Scientist: The target is an ArsC family transcriptional regulator from Verrucomicrobiota, possibly just one domain of it, and the binder is a nanobody.

Target sequence: MIFYGYNKCSTCRDASKWLLFQGITVVSKEIRETPPSREELQFALEQTGDVRKILNSSGVEYRAMGLKDRLASLTTDEIFTLIQENGNLCKRPFLIDQVNGVALAGFKADKWAKALSC

Starting nanobody: QVQLVESGGGLVQAGGSLRLSCAASGRTFSIILAGWFRQAPGKEREFVAVVFVSSGDTDYAHSVKGRFTISRDNAKNTVYLQMNSLKPEDTAVYYCAVAVVTRSGIVRTYWGQGTQVTVSS

Modelled complex:
């Protein structure tokens, strides 16, 4: 199970507090230095059904690139390339476990509890 | 591995104070998050306080905000909970917990055995 986030993100901190309470072990990666792999992004798209659910639409980079107006003209492959070039475009925290069929973008305690059988 | 030892619990009258300590020891580890949790008899374990090591940011349960202060001593790998204005409702076993990162990026959680705090009316 891999957790992508960074320490100054408030929702990432909320998730880390929740993981501590649950006693859950993760491999932690800094999302801006090591964005999710293309394979992990593809898996998350398959689980969510909507690439918009994995994008950080409230982020500075999302707005600066004008992605709100461009998204419909971009392919999934192009969107994954943008994310891998700039991890701030990925919604965080991003939790993935392909073996157990888990892909979660953004922290919601009730959703994470259901997905992790808590 | 990492071992946690809580101390500083005991019996205190309402309005009193206690300071809990949690000493972390073991092989090579880096604590990234430390917290206190509590469990009263017949109740679910609940969050009390947490500190994020790199930023120094803290967070508290609403029921303890303004009365409890979490702090740490980096040199001693020790986490503290200063508990002031104690109420009978604060009676519980208090557990220290830490999240530890390894050189490979694995984050594991460790829990202490707990220390009893009893607040008499």
């Amino acid at each position: 199970m891999i957790f992508y986030g960074y320490n100054k993100c408030s929702t990432c901190r909320d998730a880390s507090k929740w993981l501590l309470f649950q006693g859950i072990t993760v491999v932690s990666k800094e999302i801006r230095e090591t964005p999710p792999s293309r394979e992990e992004l593809q898996f998350a798209l398959e689980q969510t059904g909507d690439v918009r659910k994995i994008l950080n639409s409230s982020g500075v980079e999302y707005r600066a690139m004008g992605l709100k107006d461009r998204l419909a003209s971009l392919t999934t492959d192009e969107i994954f390339t943008l994310i891998q070039e700039n991890g701030n475009l990925c919604k965080r925290p991003f939790l993935i476990d392909q073996v157990n069929g888990v892909a979660l973008a953004g922290f919601k305690a009730d959703k994470w509890a259901k997905a992790l059988s808590c | 591995q990492v071992q946690l030892v809580e101390s500083g619990g005991g019996l205190v009258q309402a309005g009193g104070s206690l300071r809990l300590s949690c000493a972390a020891s073991g092989r090579t580890f880096s604590i990234i998050l430390a917290g206190w949790f509590r469990q009263a008899p017949g109740k679910e374990r609940e969050f009390v306080a947490v500190v994020f090591v790199s930023s120094g940011d803290t967070d508290y349960a609403h029921s303890v905000k303004g009365r409890f202060t979490i702090s740490r001593d980096n040199a001693k790998n020790t986490v503290y909970l200063q508990m002031n204005s104690l109420k009978p409702e604060d009676t519980a076993v208090y557990y220290c917990a830490v999240a530890v990162v390894t050189r490979s990026g694995i984050v594991r959680t460790y829990w202490g055995q707990g220390t009893q705090v009893t607040v008499s009316s």

Where is the site?

Colleague: It spans a target helix carrying R13, D14, S16, K17, L20 and F21, a loop from G23 to T25, a strand from V26 to S28, and loop residues N7 and K8. Numbering is sequential along each chain, with no antibody scheme. All structures and binding effects here are computed rather than measured.

Scientist: Does F52N/D59G, in CDR2, improve affinity?

Colleague: No, predicted affinity drops sharply. Binder F52 rests against target R13, and binder D59 forms a salt bridge with target K17. The mutant has no reliable pose. Losing the ring, the charge or both could be responsible.

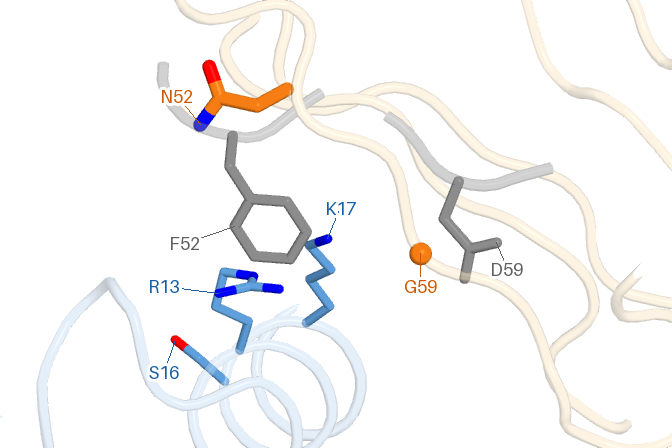
F52N/D59G near target R13, S16 and K17, with old side chains gray, new ones orange and target residues blue. These views use one predicted model apiece and draw its polar contacts as dashes; some don't hold up in repeat predictions, and the text doesn't count them.

Scientist: Does V50Q, also in CDR2, gain or lose affinity?

Colleague: It is predicted to lose a great deal. The valine lies against target K17, whereas the mutant cannot be placed with confidence. Lysine has a hydrocarbon stem, which probably suits a compact nonpolar neighbor better than a longer, polar glutamine.

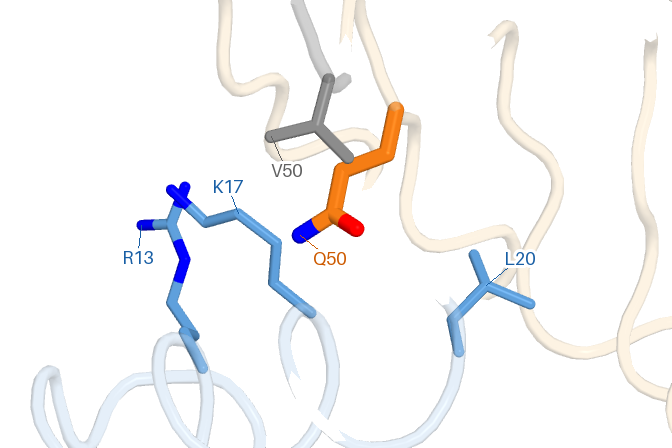
V50Q with target R13, K17 and L20.

Scientist: Would ordering S55T/V101R give me a better binder?

Colleague: Yes, a better one by prediction, and it becomes the running best. Neither original residue has a steady target contact. In CDR2, threonine adds a methyl group and sits against target N7, while R101 in CDR3 just grazes target S28. This mutant alone cannot divide the credit.

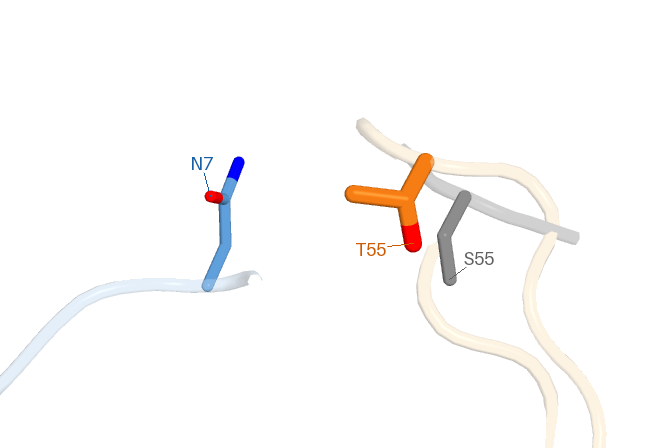
S55T beside target N7.

Scientist: Does I32E/F52Y undermine what the running best does well?

Colleague: No, it builds on it in the predictions, and both replacements carry forward. Binder Y52 keeps the ring against target R13 and adds a hydrogen bond to that residue's backbone, as its hydroxyl allows. Position 32 in CDR1 makes no lasting contact before or after. The new bond is a plausible cause, though the two changes are not separated.

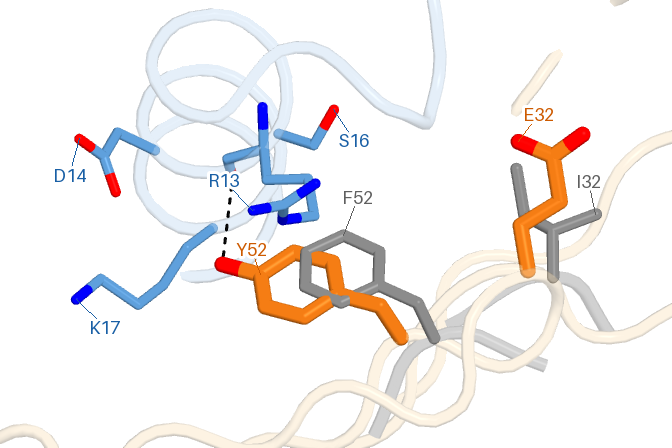
I32E/F52Y with target R13, D14, S16 and K17.

Scientist: Can you tell me whether T55D/A99F improves affinity?

Colleague: Computed affinity falls. Binder position 55 trades its contact with target N7 for a salt bridge to target R13. In CDR3, A99 only brushes target L20, while F99 lies against target S16, L19 and L20. Binder S54 switches its hydrogen bond from target N7 to R13, and framework W111 gains one to the backbone of target L20. These added contacts do not explain the loss, though leaving target N7 may contribute.

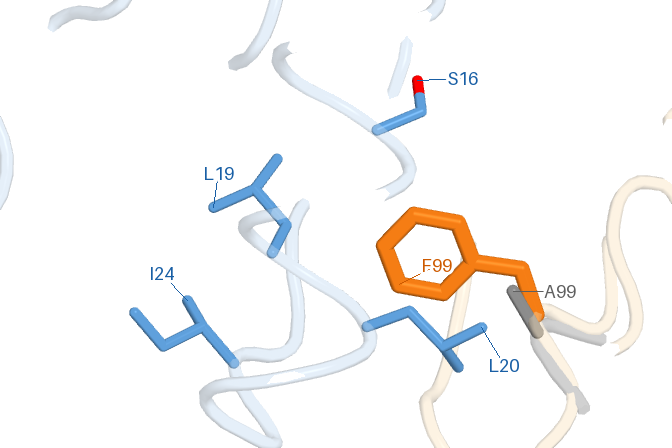
A99F among target S16, L19, L20 and I24.

Scientist: Tell me whether I106F, in CDR3, gains or loses affinity.

Colleague: It loses predicted affinity. The isoleucine lightly touches target T25, V26 and V27, while phenylalanine settles on V27 alone. The contacts give no clear reason. Binder G105 and V107 pair with the target strand through their backbones, so perhaps a beta-branched residue between them supports that shape better.

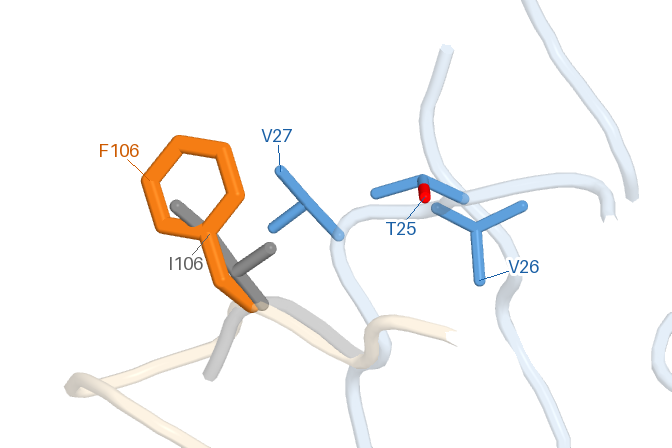
I106F alongside target T25, V26 and V27.

Scientist: Would T55K/A99D be a better binder than I have now?

Colleague: No, it is expected to be far worse. Binder position 55 leaves target N7 and lies against target K8, bringing two positive charges together. Binder D99 presses a carboxylate against the nonpolar target L20, which alanine hardly reaches. Either mismatch could be costly.

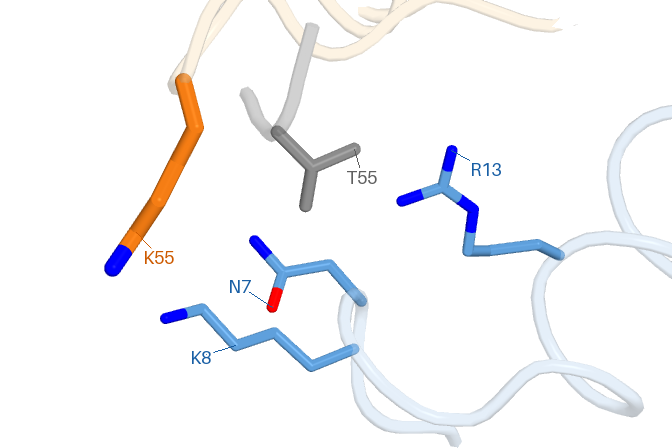
T55K with target N7, K8 and R13.

Scientist: Does G105S, in CDR3, undermine the running best?

Colleague: No, it keeps pace in the predictions, but is not adopted. Glycine and serine make the same backbone hydrogen bond with target S28, and binder D57 gains packing against target R13. A bond between backbones needs no side chain, which may be why serine changes little.

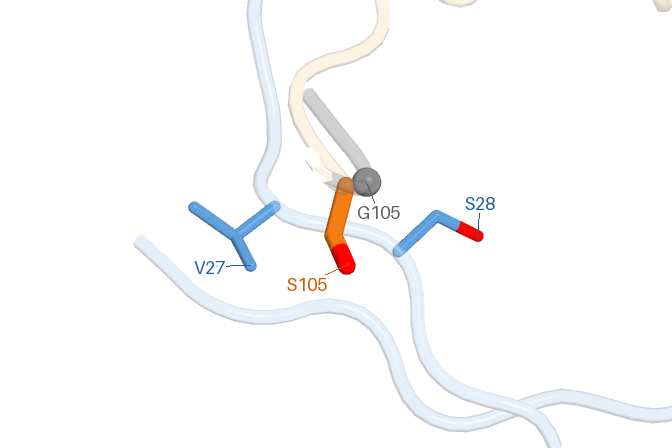
G105S beside target V27 and S28.

Scientist: Is affinity improved by L33P/D59N?

Colleague: No, modelled affinity falls steeply, and no dependable pose emerges. In the running best, L33 in CDR1 contacts target S16 and L20, and binder D59 pairs with target K17. Proline shortens the nonpolar reach and constrains the backbone, while asparagine removes the charge. Either could account for the drop.

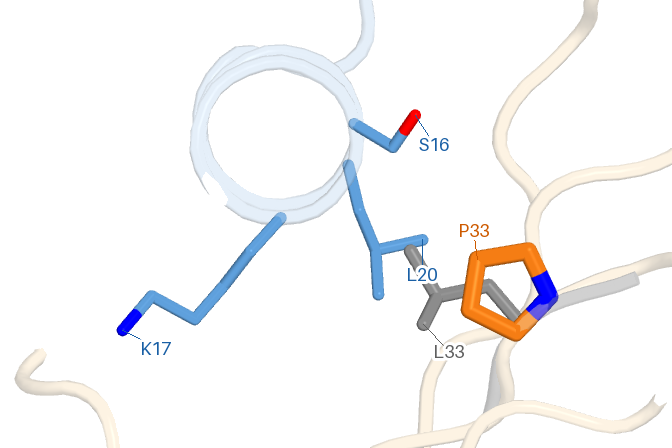
L33P laid onto the earlier design's pose, with target S16, K17 and L20.

Scientist: Does the CDR3 mutant R108P/T109S gain or lose affinity?

Colleague: Neither; predicted affinity is about the same, and the running best stays. Binder position 108 skims target T25 as either arginine or proline. Binder T109 rests on target L20 and G23, whereas the smaller serine only brushes those two, I24 and T25. A level result for a pair does not show that each replacement is neutral.

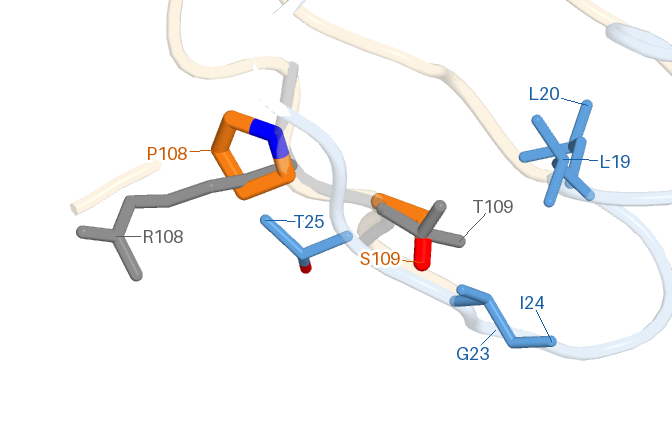
R108P/T109S with target L19, L20, G23, I24 and T25.

Scientist: Would ordering T55S get me a better binder?

Colleague: No, a worse one by prediction. Going back to serine removes the methyl group and the steady contact with target N7. This isolates one half of the earlier S55T/V101R pair and suggests that threonine helps in its own right, probably through that contact.

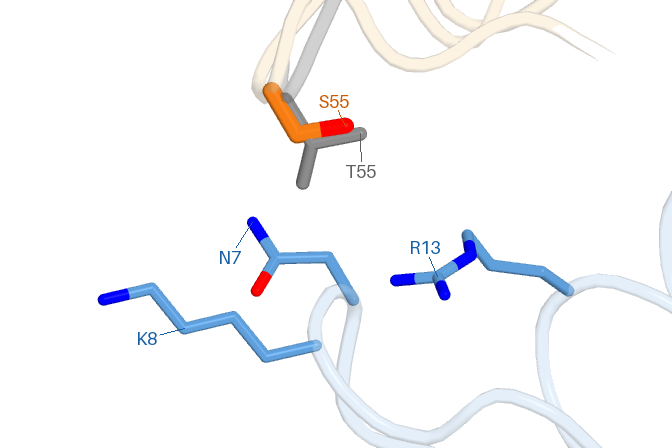
T55S near target N7, K8 and R13.

Scientist: Does L33R/D57N undermine what the running best already does?

Colleague: Yes, severely in the predictions, and the nanobody takes a different pose. Binder L33 lies on target S16 and L20, but R33 instead contacts target F21 and hydrogen bonds to the backbones of target L20 and F21. In CDR2, N57 loses the aspartate's salt bridge to target R13 and finds no steady partner. The new bonds apparently cannot make up for the original arrangement.

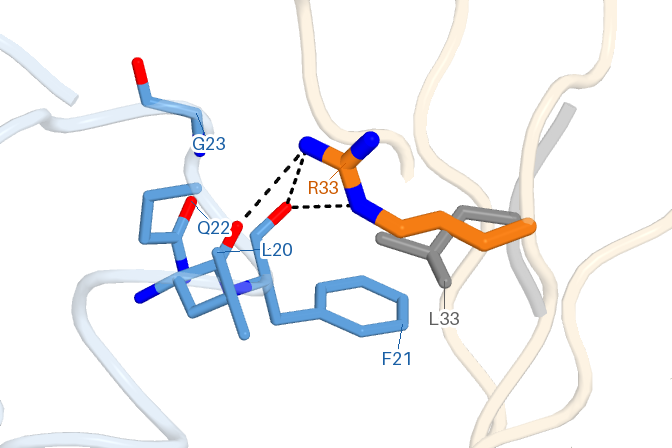
L33R with target L20, F21, Q22 and G23, the old binder laid onto the new pose.

Scientist: Does R101F/T109D improve affinity for the target?

Colleague: No, computed affinity drops heavily, with no trustworthy pose. In the current running best, binder R101 lies against target S28 and hydrogen bonds to its backbone and side chain, bonds a phenylalanine ring cannot make. Binder D109 would put a charge where threonine meets target L20 and G23. Both are plausible causes.

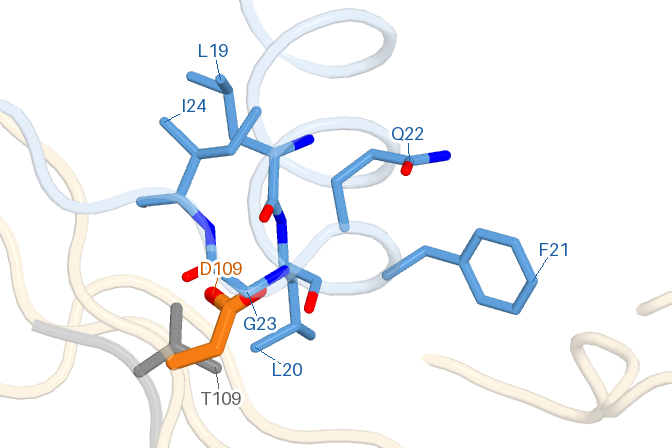
T109D laid onto the earlier design's pose, with target L19 through I24.

Scientist: Tell me whether S54G, in CDR2, gains or loses affinity.

Colleague: Neither; expected affinity is essentially unchanged, so serine stays. Glycine gives up the hydrogen bond to target N7 and keeps only a faint touch, while binder D57 gains packing on target R13. The bond may be worth little, or the new packing may compensate.

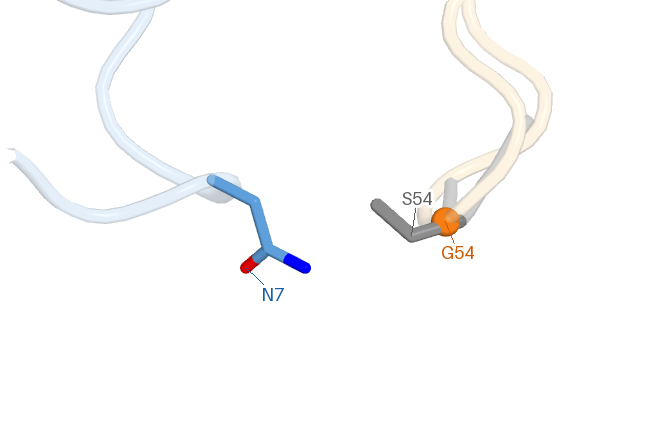
S54G beside target N7.

Scientist: Would Y52N/T109L give me a better binder?

Colleague: No, the prediction is a much worse binder whose pose is uncertain. Asparagine removes the tyrosine that lies on target R13 and bonds to its backbone. Leucine adds bulk where binder T109 meets target L20 and G23, and might crowd them. Both mutants with N52 fare badly, but each carries a second replacement.

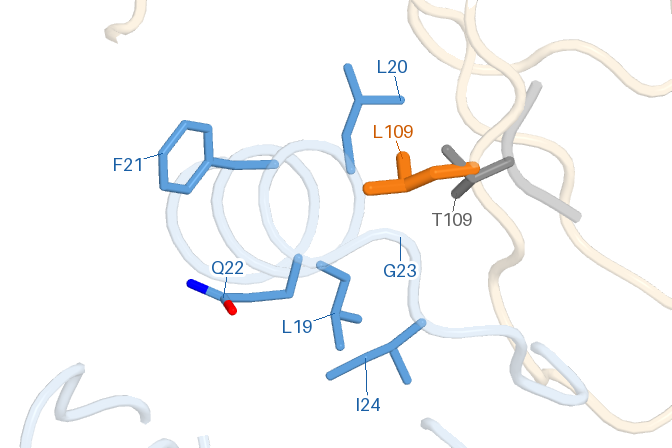
T109L laid onto the earlier design's pose, with target L19 through I24.

Scientist: Does L33N/D57E undermine the running best?

Colleague: Yes, predicted binding weakens. Binder N33 only grazes target S16, losing the leucine's packing there and on target L20. Binder E57 touches target R13 but lacks the aspartate's salt bridge. Glutamate keeps the charge and adds a carbon, so length may matter, although the lost leucine could equally explain the result.

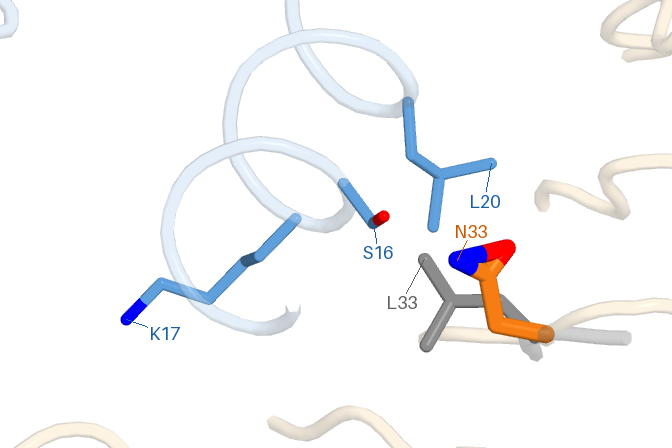
L33N with target S16, K17 and L20.

Scientist: Does T109S alone improve affinity?

Colleague: Yes, predicted affinity improves, and this becomes the running best. The threonine's packing on target L20 and G23 gives way to light touches on those residues and target I24. The contacts do not readily explain a gain, though dropping a methyl group may relieve crowding. Since R108P/T109S only breaks even, the proline seems to cancel the benefit.

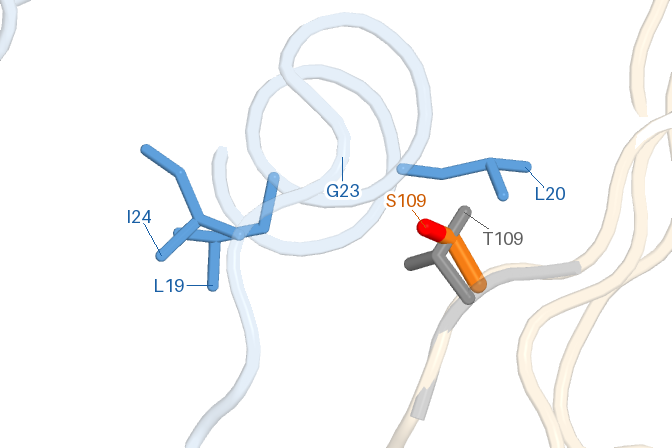
T109S with target L19, L20, G23 and I24.

Scientist: Which design is best overall?

Colleague: The one carrying I32E/F52Y/S55T/V101R/T109S. It is predicted to bind far better than the start, with a confidently modelled interface.

Final sequence: QVQLVESGGGLVQAGGSLRLSCAASGRTFSIELAGWFRQAPGKEREFVAVVYVSTGDTDYAHSVKGRFTISRDNAKNTVYLQMNSLKPEDTAVYYCAVAVRTRSGIVRSYWGQGTQVTVSS

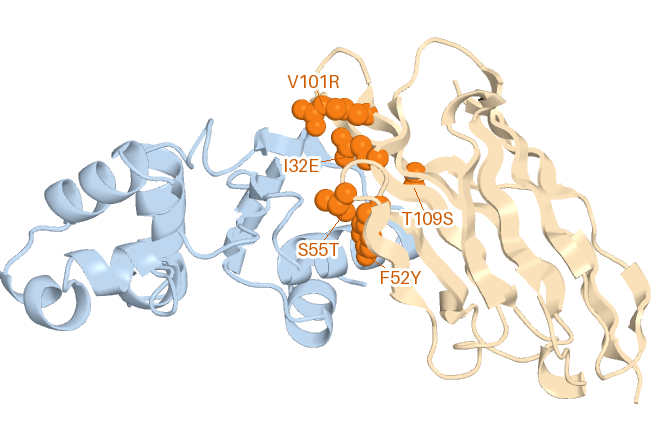
The whole final complex, with the target pale blue, the binder pale orange and side chains that differ from the start as orange spheres.

Scientist: What does this target want from a binder?

Colleague: The predictions favor nonpolar cover for the target helix. Binder L33 meets target S16, K17 and L20, and binder V50 lies on target K17. Binder F37, R45, F47, A97 and W111 complete the surface over target K17, L20 and F21, though no mutant tests them.

In CDR2, they favor aspartates at 57 and 59 facing target R13 and K17, a tyrosine at 52 against target R13, and a threonine at 55 against target N7. In CDR3, they favor backbone pairing from 105 and 107 to target S28 and V26, an arginine at 101 reaching target S28, and a small, neutral serine at 109. Single replacements support binder V50, T55, I106 and S109, while the preferences at 33, 52, 57, 59 and 101 rest on pairs. Glycine at 54 and serine at 105 are tolerated.

The predictions disfavor glutamine at binder position 50 and phenylalanine at 106. With less certainty about the individual cause, they also disfavor losing the leucine at 33, the ring at 52 or either aspartate, placing a charge at 55, and adding bulk or negative charge at 99 or 109, next to target L20.